# Designing a minibinder for a Parapedobacter lipoprotein

Target, a Parapedobacter lipoprotein (possibly one domain of it): MKHQSLVITFFIFTSTALILGCKKNDDLQALTGTIVDTGSPALDGCGWLFQVDDTFYYPVNLNEQFQKNGITVSITFKTLNGEHYCFAPSGTPGHPKIQLRSITLK

Starting minibinder: DKKYEADKYMILIYKNYFKKIVKKKKVKNAKIVNKIIDILFDYAEEMVKNGISVREALSIVTSIIIRIIDAAQ

In silico complex, binder last:
Amino acid sequence: MKHQSLVITFFIFTSTALILGCKKNDDLQALTGTIVDTGSPALDGCGWLFQVDDTFYYPVNLNEQFQKNGITVSITFKTLNGEHYCFAPSGTPGHPKIQLRSITLK
Amino acid sequence: DKKYEADKYMILIYKNYFKKIVKKKKVKNAKIVNKIIDILFDYAEEMVKNGISVREALSIVTSIIIRIIDAAQ
């Protein structure tokens, strides 16, 4: 009985530290990049993407006011499960899906 | 105008994808292979400028690059 009480106390401390770390990373991680129009899926495009260096993210909730090709924005976001697939030759990966938490024109 | 800009971003997406593959697989003669990738995707852009669909241009260019990467492993 005493052994189980010590284990529970240790687990609570460990869990608290992990929760704070994860929440802090999600909320404070901002990326600056470019909004790009790759064309409608009906025309073999990939829609609106967010480019940082060589990586293209698919923002599922990009507001229409930011749907302007070539604008530079700063975002915070949550990574979603799965990838967004567009027309692609065999073996081409999809784009990581993200849900925007904030977006500002830079 | 807008169609061309969209096609250009599609071309850039595929170029960057293959450059990541070259790096990830530690392809032999990676500097030369990356130059070939640049040249081929410049050609894809030229095909699109001349009215070839981005789908057809990418199909041609990526087929060649896949074979080059496979041969360089």

All structures and binding outcomes here are computational predictions, and none has been measured.

## Step 1: I13->V + N16->I + V54->L

The starting binder has no reliable pose, so I13 and N16 in helix 1 and V54 in helix 3 have no assignable contacts. What happens when all three change?

Result: The variant is predicted to bind better and becomes the best design so far. V13 and I16 rest against the target's strand residue F56, I16 also meets target D54, and L54 lies on the target's loop residues D44 and F87. Nonpolar packing around F56 plausibly helps, though no substitution can be credited alone.

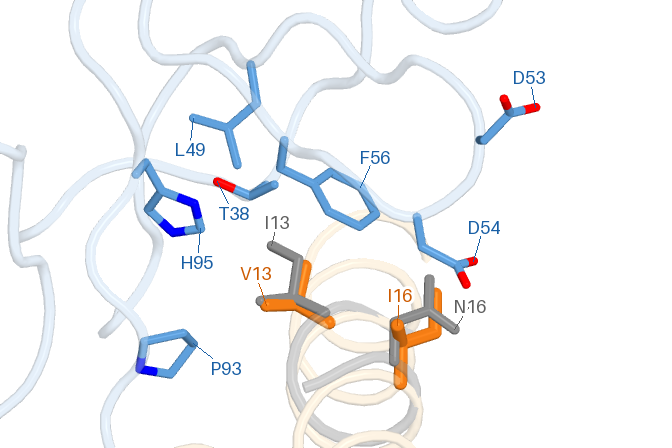
I13->V and N16->I near target D54 and F56, with old side chains gray, new ones orange and target residues blue. Here and below, any dashes link polar atoms that lie close in one sampled model; the discussion ignores those that don't recur across predictions.

## Step 2: Y17->H + E46->L

Binder Y17, in helix 1, lies against target G91 and P93, while E46 in helix 2 makes no lasting contact. How does this pair fare?

Result: The calculation favors it, and both substitutions carry forward. H17 keeps the P93 contact and adds a hydrogen bond to the G91 backbone, while L46 stays off the target. The new bond is the likelier explanation, but an indirect effect of L46 is possible.

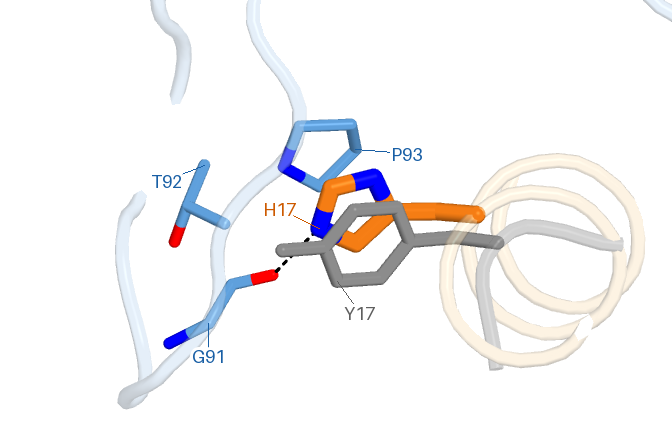
Y17->H beside target G91, T92 and P93.

## Step 3: R55->S

Binder R55, in helix 3, forms a salt bridge and a backbone hydrogen bond with target D44, and leans on target F87. Can serine take its place?

Result: The variant is predicted to bind far worse, and R55 stays. No dependable pose remains. Serine has neither the charge to pair with aspartate nor the length to cover a neighboring ring, which probably explains the loss.

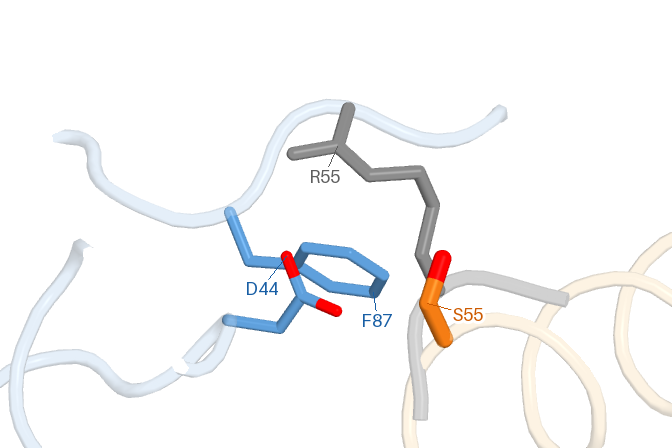
R55->S beside target D44 and F87.

## Step 4: K3->L + D7->A + L12->I

In helix 1, binder K3 and D7 only graze target L43, and L12 sits against target F56. What do these three nonpolar replacements do?

Result: They are predicted to diminish binding greatly and are dropped. L3 settles against L43, but A7 loses contact and I12 only brushes F56. Isoleucine branches close to the backbone and may cover the ring less well than leucine, although the three effects cannot be separated.

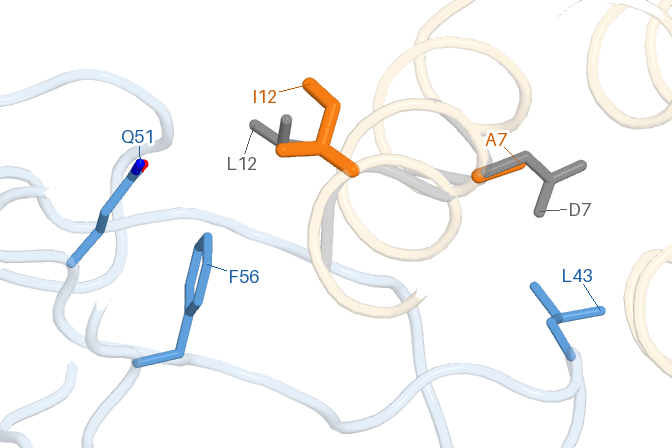
L12->I and D7->A with target L43, Q51 and F56.

## Step 5: M10->N + H17->M + I66->T

Binder M10, in helix 1, spans target T38, G45 and C46. H17 bonds to target G91 and touches P93, and I66 in helix 3 rests on target S90. How does changing all three turn out?

Result: The variant is far inferior by the score and is set aside. N10 reaches only T38, M17 meets P93 and H95 without the hydrogen bond, and T66 hardly reaches S90. The binder also loses Y14's packing on target P93 and R55's backbone bond to target D44. New contacts from binder K3 to target L43 and binder K20 to target T55 apparently cannot offset so many losses.

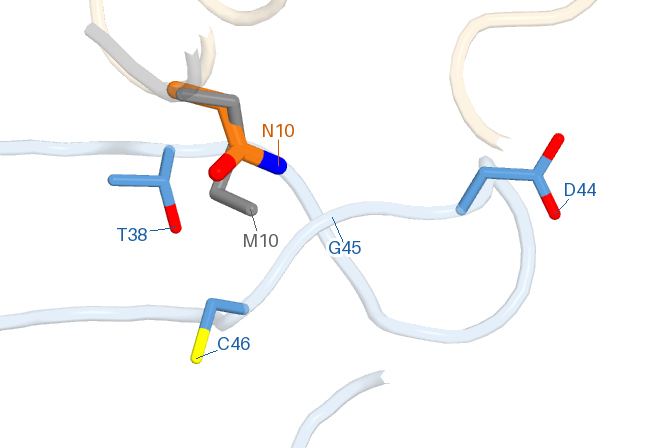
M10->N near target T38, G45 and C46.

## Step 6: H17->K

Binder H17 bonds to the backbone of target G91 and lies against P93. Does lysine, another hydrogen-bond donor, serve as well?

Result: Predicted binding is far worse, so H17 is retained. The model no longer places the binder with confidence. Histidine's compact ring probably positions a donor while covering the proline, a combination that a flexible, charged chain does not easily reproduce.

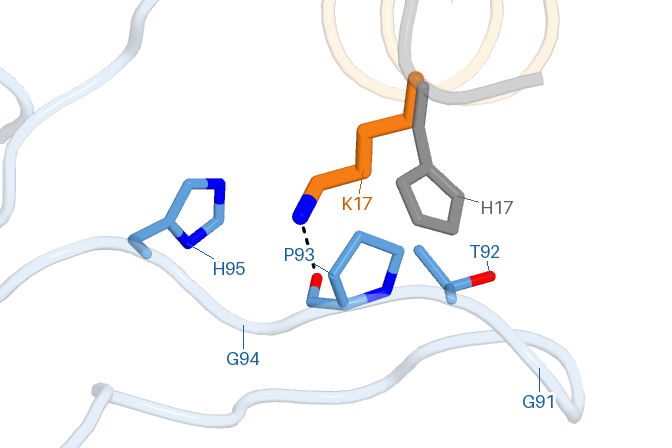
H17->K beside the target loop from G91 to H95.

## Step 7: L54->A

In the best design so far, binder L54 rests on target D44. What follows from trimming it to a methyl group?

Result: The calculation strongly disfavors the substitution, and leucine stays. The pose becomes uncertain. Leucine's bulk may support this end of the interface, beside the R55 salt bridge, more than its modest contact suggests.

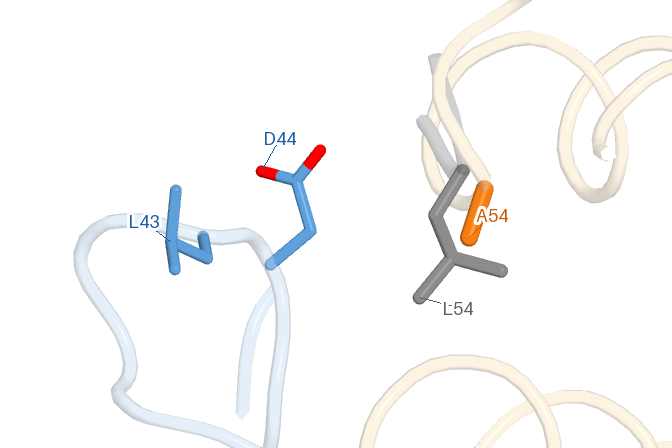
L54->A near target L43 and D44, with the variant laid onto the earlier design's pose.

## Step 8: S59->E

Binder S59, in helix 3, just brushes target P89. Does a longer, acidic side chain make a difference?

Result: The score is essentially unchanged, and S59 is kept. E59 lies more fully against P89, but proline offers no partner for its charge. This looks like an edge position where extra contact adds little.

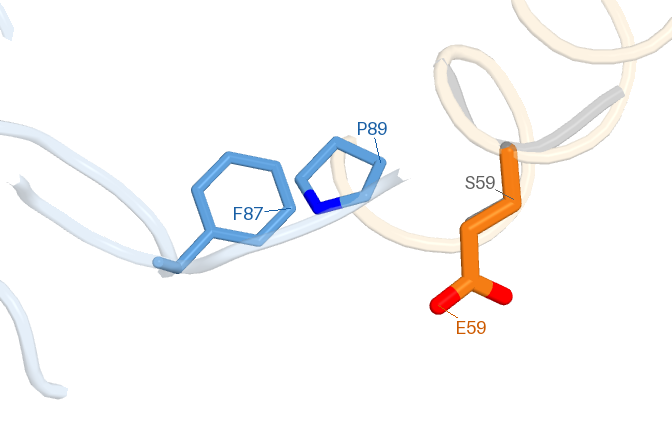
S59->E near target F87 and P89.

## Step 9: I16->V + H17->S

Binder I16 covers target D54 and F56, and its neighbor H17 engages target G91 and P93. What if both are made smaller?

Result: The pair is predicted to bind far worse and is discarded. No reliable pose emerges. Valine may fall short of F56, and serine lacks histidine's reach and ring. Since H17->K alone is also strongly disfavored, the loss need not come from V16.

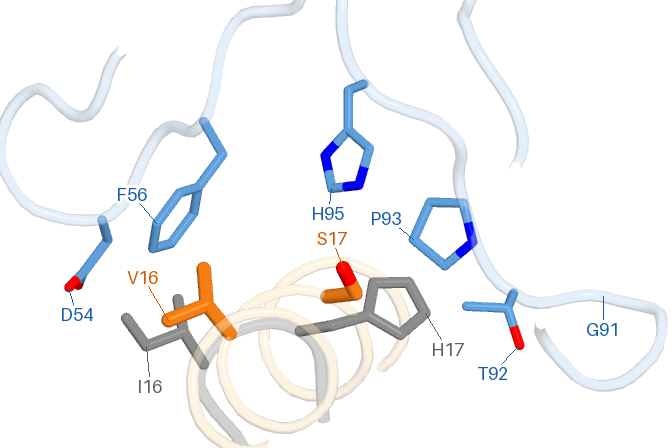
I16->V and H17->S with target D54, F56, G91 and P93.

## Step 10: R55->I

Binder R55 pairs with target D44 and lies on F87. Can a branched, nonpolar side chain do this job?

Result: The variant is inferior by the score, though less severely than with serine, and R55 stays. I55 touches D44 but loses the salt bridge, the backbone bond and F87. Binder K3, Y14 and L58 gain packing on target L43, A88 and P89, respectively. Nonpolar bulk seems to preserve a pose without replacing arginine's charge pairing.

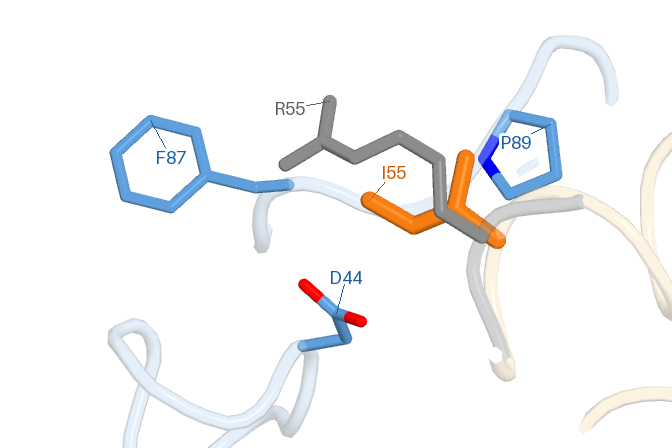
R55->I near target D44, F87 and P89.

## Step 11: V13->A

Binder V13 sits against the ring of target F56. Is alanine enough here?

Result: This substitution is predicted to diminish binding sharply and is not kept. A13 still touches F56, but binder I16 loses that ring, and binder K20 loses its hydrogen bond to the backbone of target D54. Valine probably sets the spacing that lets the following helical turns meet the target.

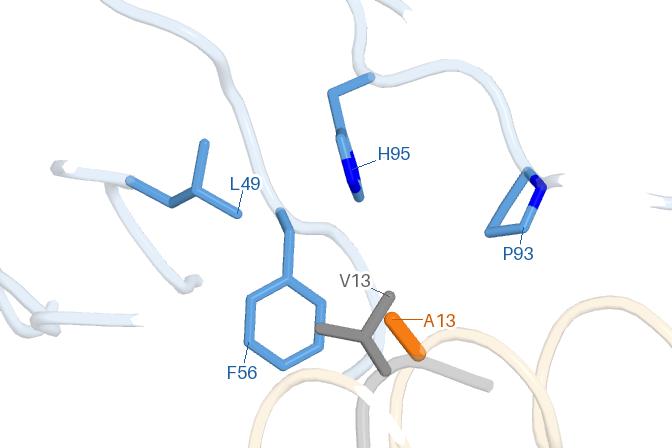
V13->A near target L49, F56, P93 and H95.

## Step 12: M10->I + L58->V

Binder M10 stretches across target T38, G45 and C46, while L58 in helix 3 lightly touches target P89. How do two beta-branched replacements perform?

Result: The calculation strongly disfavors them, and neither carries forward. The binder has no well-defined placement. Methionine's long, flexible chain may reach where isoleucine cannot, in line with the reduced contact of N10 in step 5. However, neither step changes position 10 alone.

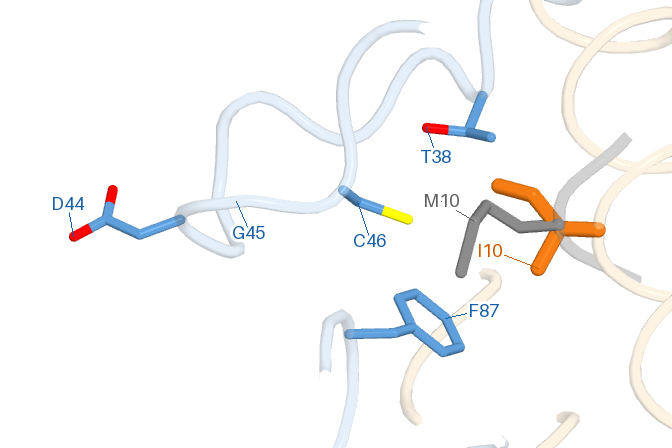
M10->I near target T38, G45, C46 and F87.

## Step 13: K3->F + R55->Y + S59->A

Binder K3 and S59 skim target L43 and P89, respectively, and R55 engages target D44 and F87. What comes of two aromatic rings and an alanine?

Result: Binding is predicted to be far worse, and the set is dropped. The pose is again unresolved. Tyrosine cannot form a salt bridge with D44, which fits both earlier substitutions at position 55, though F3 and A59 may contribute.

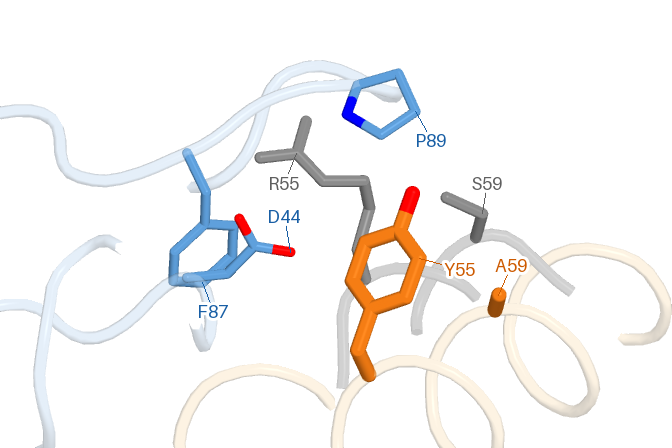
R55->Y and S59->A near target D44, F87 and P89.

## Step 14: Y9->N

Binder Y9, in helix 1, lies against target V36, T38 and N69. What does a small amide do in place of this ring?

Result: It is predicted to boost binding greatly, giving a new best design so far. N9 keeps V36 and forms hydrogen bonds to target N69 and the backbone of target D37. Binder A6 now packs against D37, although M10 loses target G45. Asparagine can both donate and accept hydrogen bonds, and its smaller size probably lets the helix nestle against this polar patch.

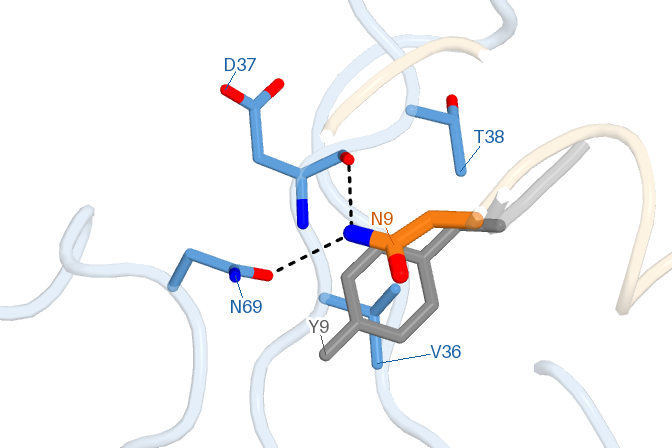
Y9->N with target V36, D37, T38 and N69.

## Step 15: K2->P + E5->Q + A72->N

Binder K2 and E5, early in helix 1, and A72, at the end of helix 3, have no persistent target contacts. Does changing them matter?

Result: The variant scores about the same and is not adopted. Q5 grazes target N69, while P2 and N72 remain off the interface. Even proline seems tolerated, probably because it sits at the very start of the helix.

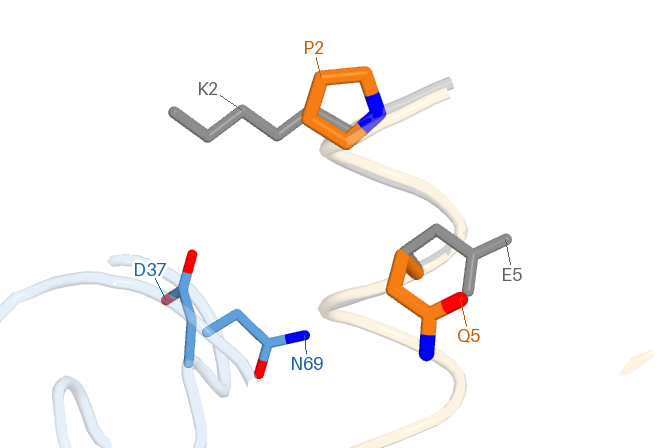
E5->Q and K2->P with target D37 and N69.

## Step 16: Y14->I + L54->F

Binder Y14, in helix 1, covers target P89, T92 and P93 and hydrogen bonds to T92. Binder L54 rests on target D44. What happens when one position gives up a ring and the other gains one?

Result: The variant is predicted to bind worse, so both earlier residues stay. I14 keeps only P89, while F54 touches D44 and F87. Binder M10, H17 and F18 gain contacts with target G45, T92 and P89, respectively, but A6 loses target D37 and R55 loses its backbone bond to D44. Losing tyrosine's ring and hydroxyl is a plausible cause, though F54 may also disturb its neighbor R55.

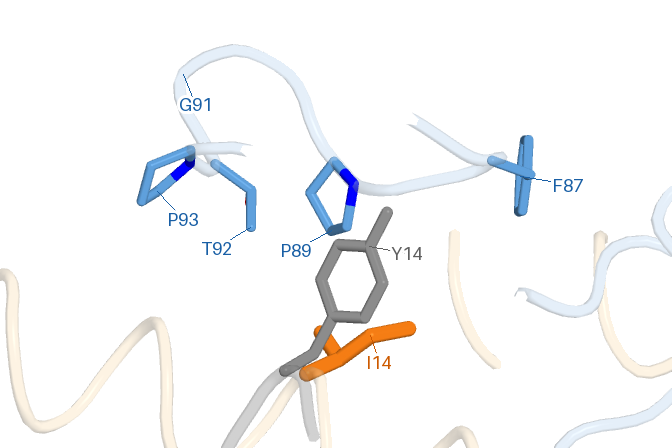
Y14->I near target P89, T92 and P93.

## Step 17: K2->E + A6->G + L54->E

Binder K2 has no stable contact, A6 fits against target D37 and T38, and L54 lies on target D44. How do two glutamates and a glycine fare?

Result: They are strongly disfavored by the calculation and are not kept. No trustworthy pose is found. E54 may be repelled by D44, and glycine removes a packing methyl group and tends to loosen helices. Their individual shares are unknown.

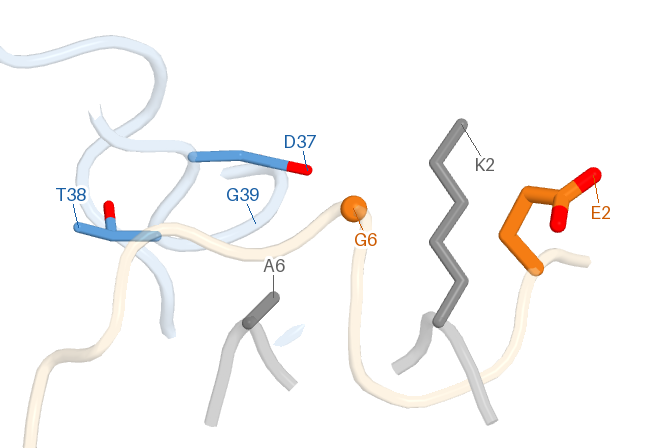
A6->G and K2->E near target D37, T38 and G39, with the variant laid onto the earlier design's pose.

## The final design

The best design overall comes from step 14 and carries Y9->N + I13->V + N16->I + Y17->H + E46->L + V54->L. It has a confidently modelled interface and is predicted to bind far better than the start.

Final sequence: DKKYEADKNMILVYKIHFKKIVKKKKVKNAKIVNKIIDILFDYAELMVKNGISLREALSIVTSIIIRIIDAAQ

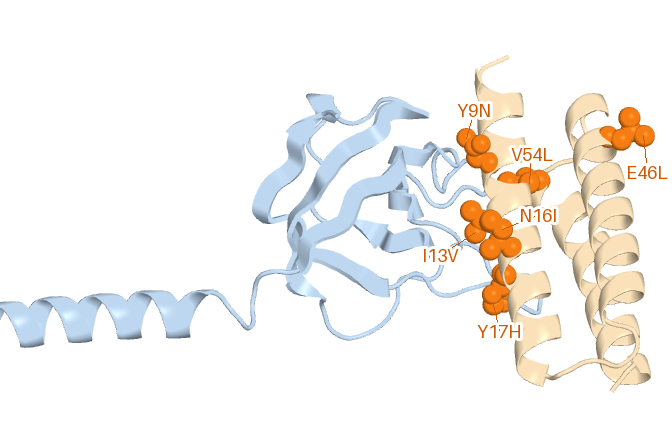
The whole final complex, with the target pale blue, the binder pale orange and side chains that differ from the start as orange spheres.

## What this target wants from a binder

Along binder helix 1, the predictions favor a small amide at position 9, bonding to target N69 and the D37 backbone. They favor medium-sized nonpolar residues against target F56, with the firmest evidence for V13 and support from combined substitutions for I16. The target's loop from P89 to P93 appears to suit rings that also form hydrogen bonds, namely binder H17 and, less certainly, Y14. Binder A6 and M10 fit around target T38, though neither is tested alone.

On helix 3, the predictions favor R55 to pair with target D44 and cover F87, with the nonpolar bulk of L54 beside it. Binder F18, K20, T62, L58 and I66 complete the modelled interface, but their individual contributions are untested.

The calculations argue against shrinking binder positions 13 or 54 to alanine, removing the positive charge at 55, putting lysine at 17 or restoring tyrosine at 9. An acid facing target D44 is also suspect. The substitutions tried near the chain ends in step 15 and at position 59 in step 8 make little predicted difference, and added peripheral contacts do not appear to compensate for losing the central hydrogen bonds and salt bridge.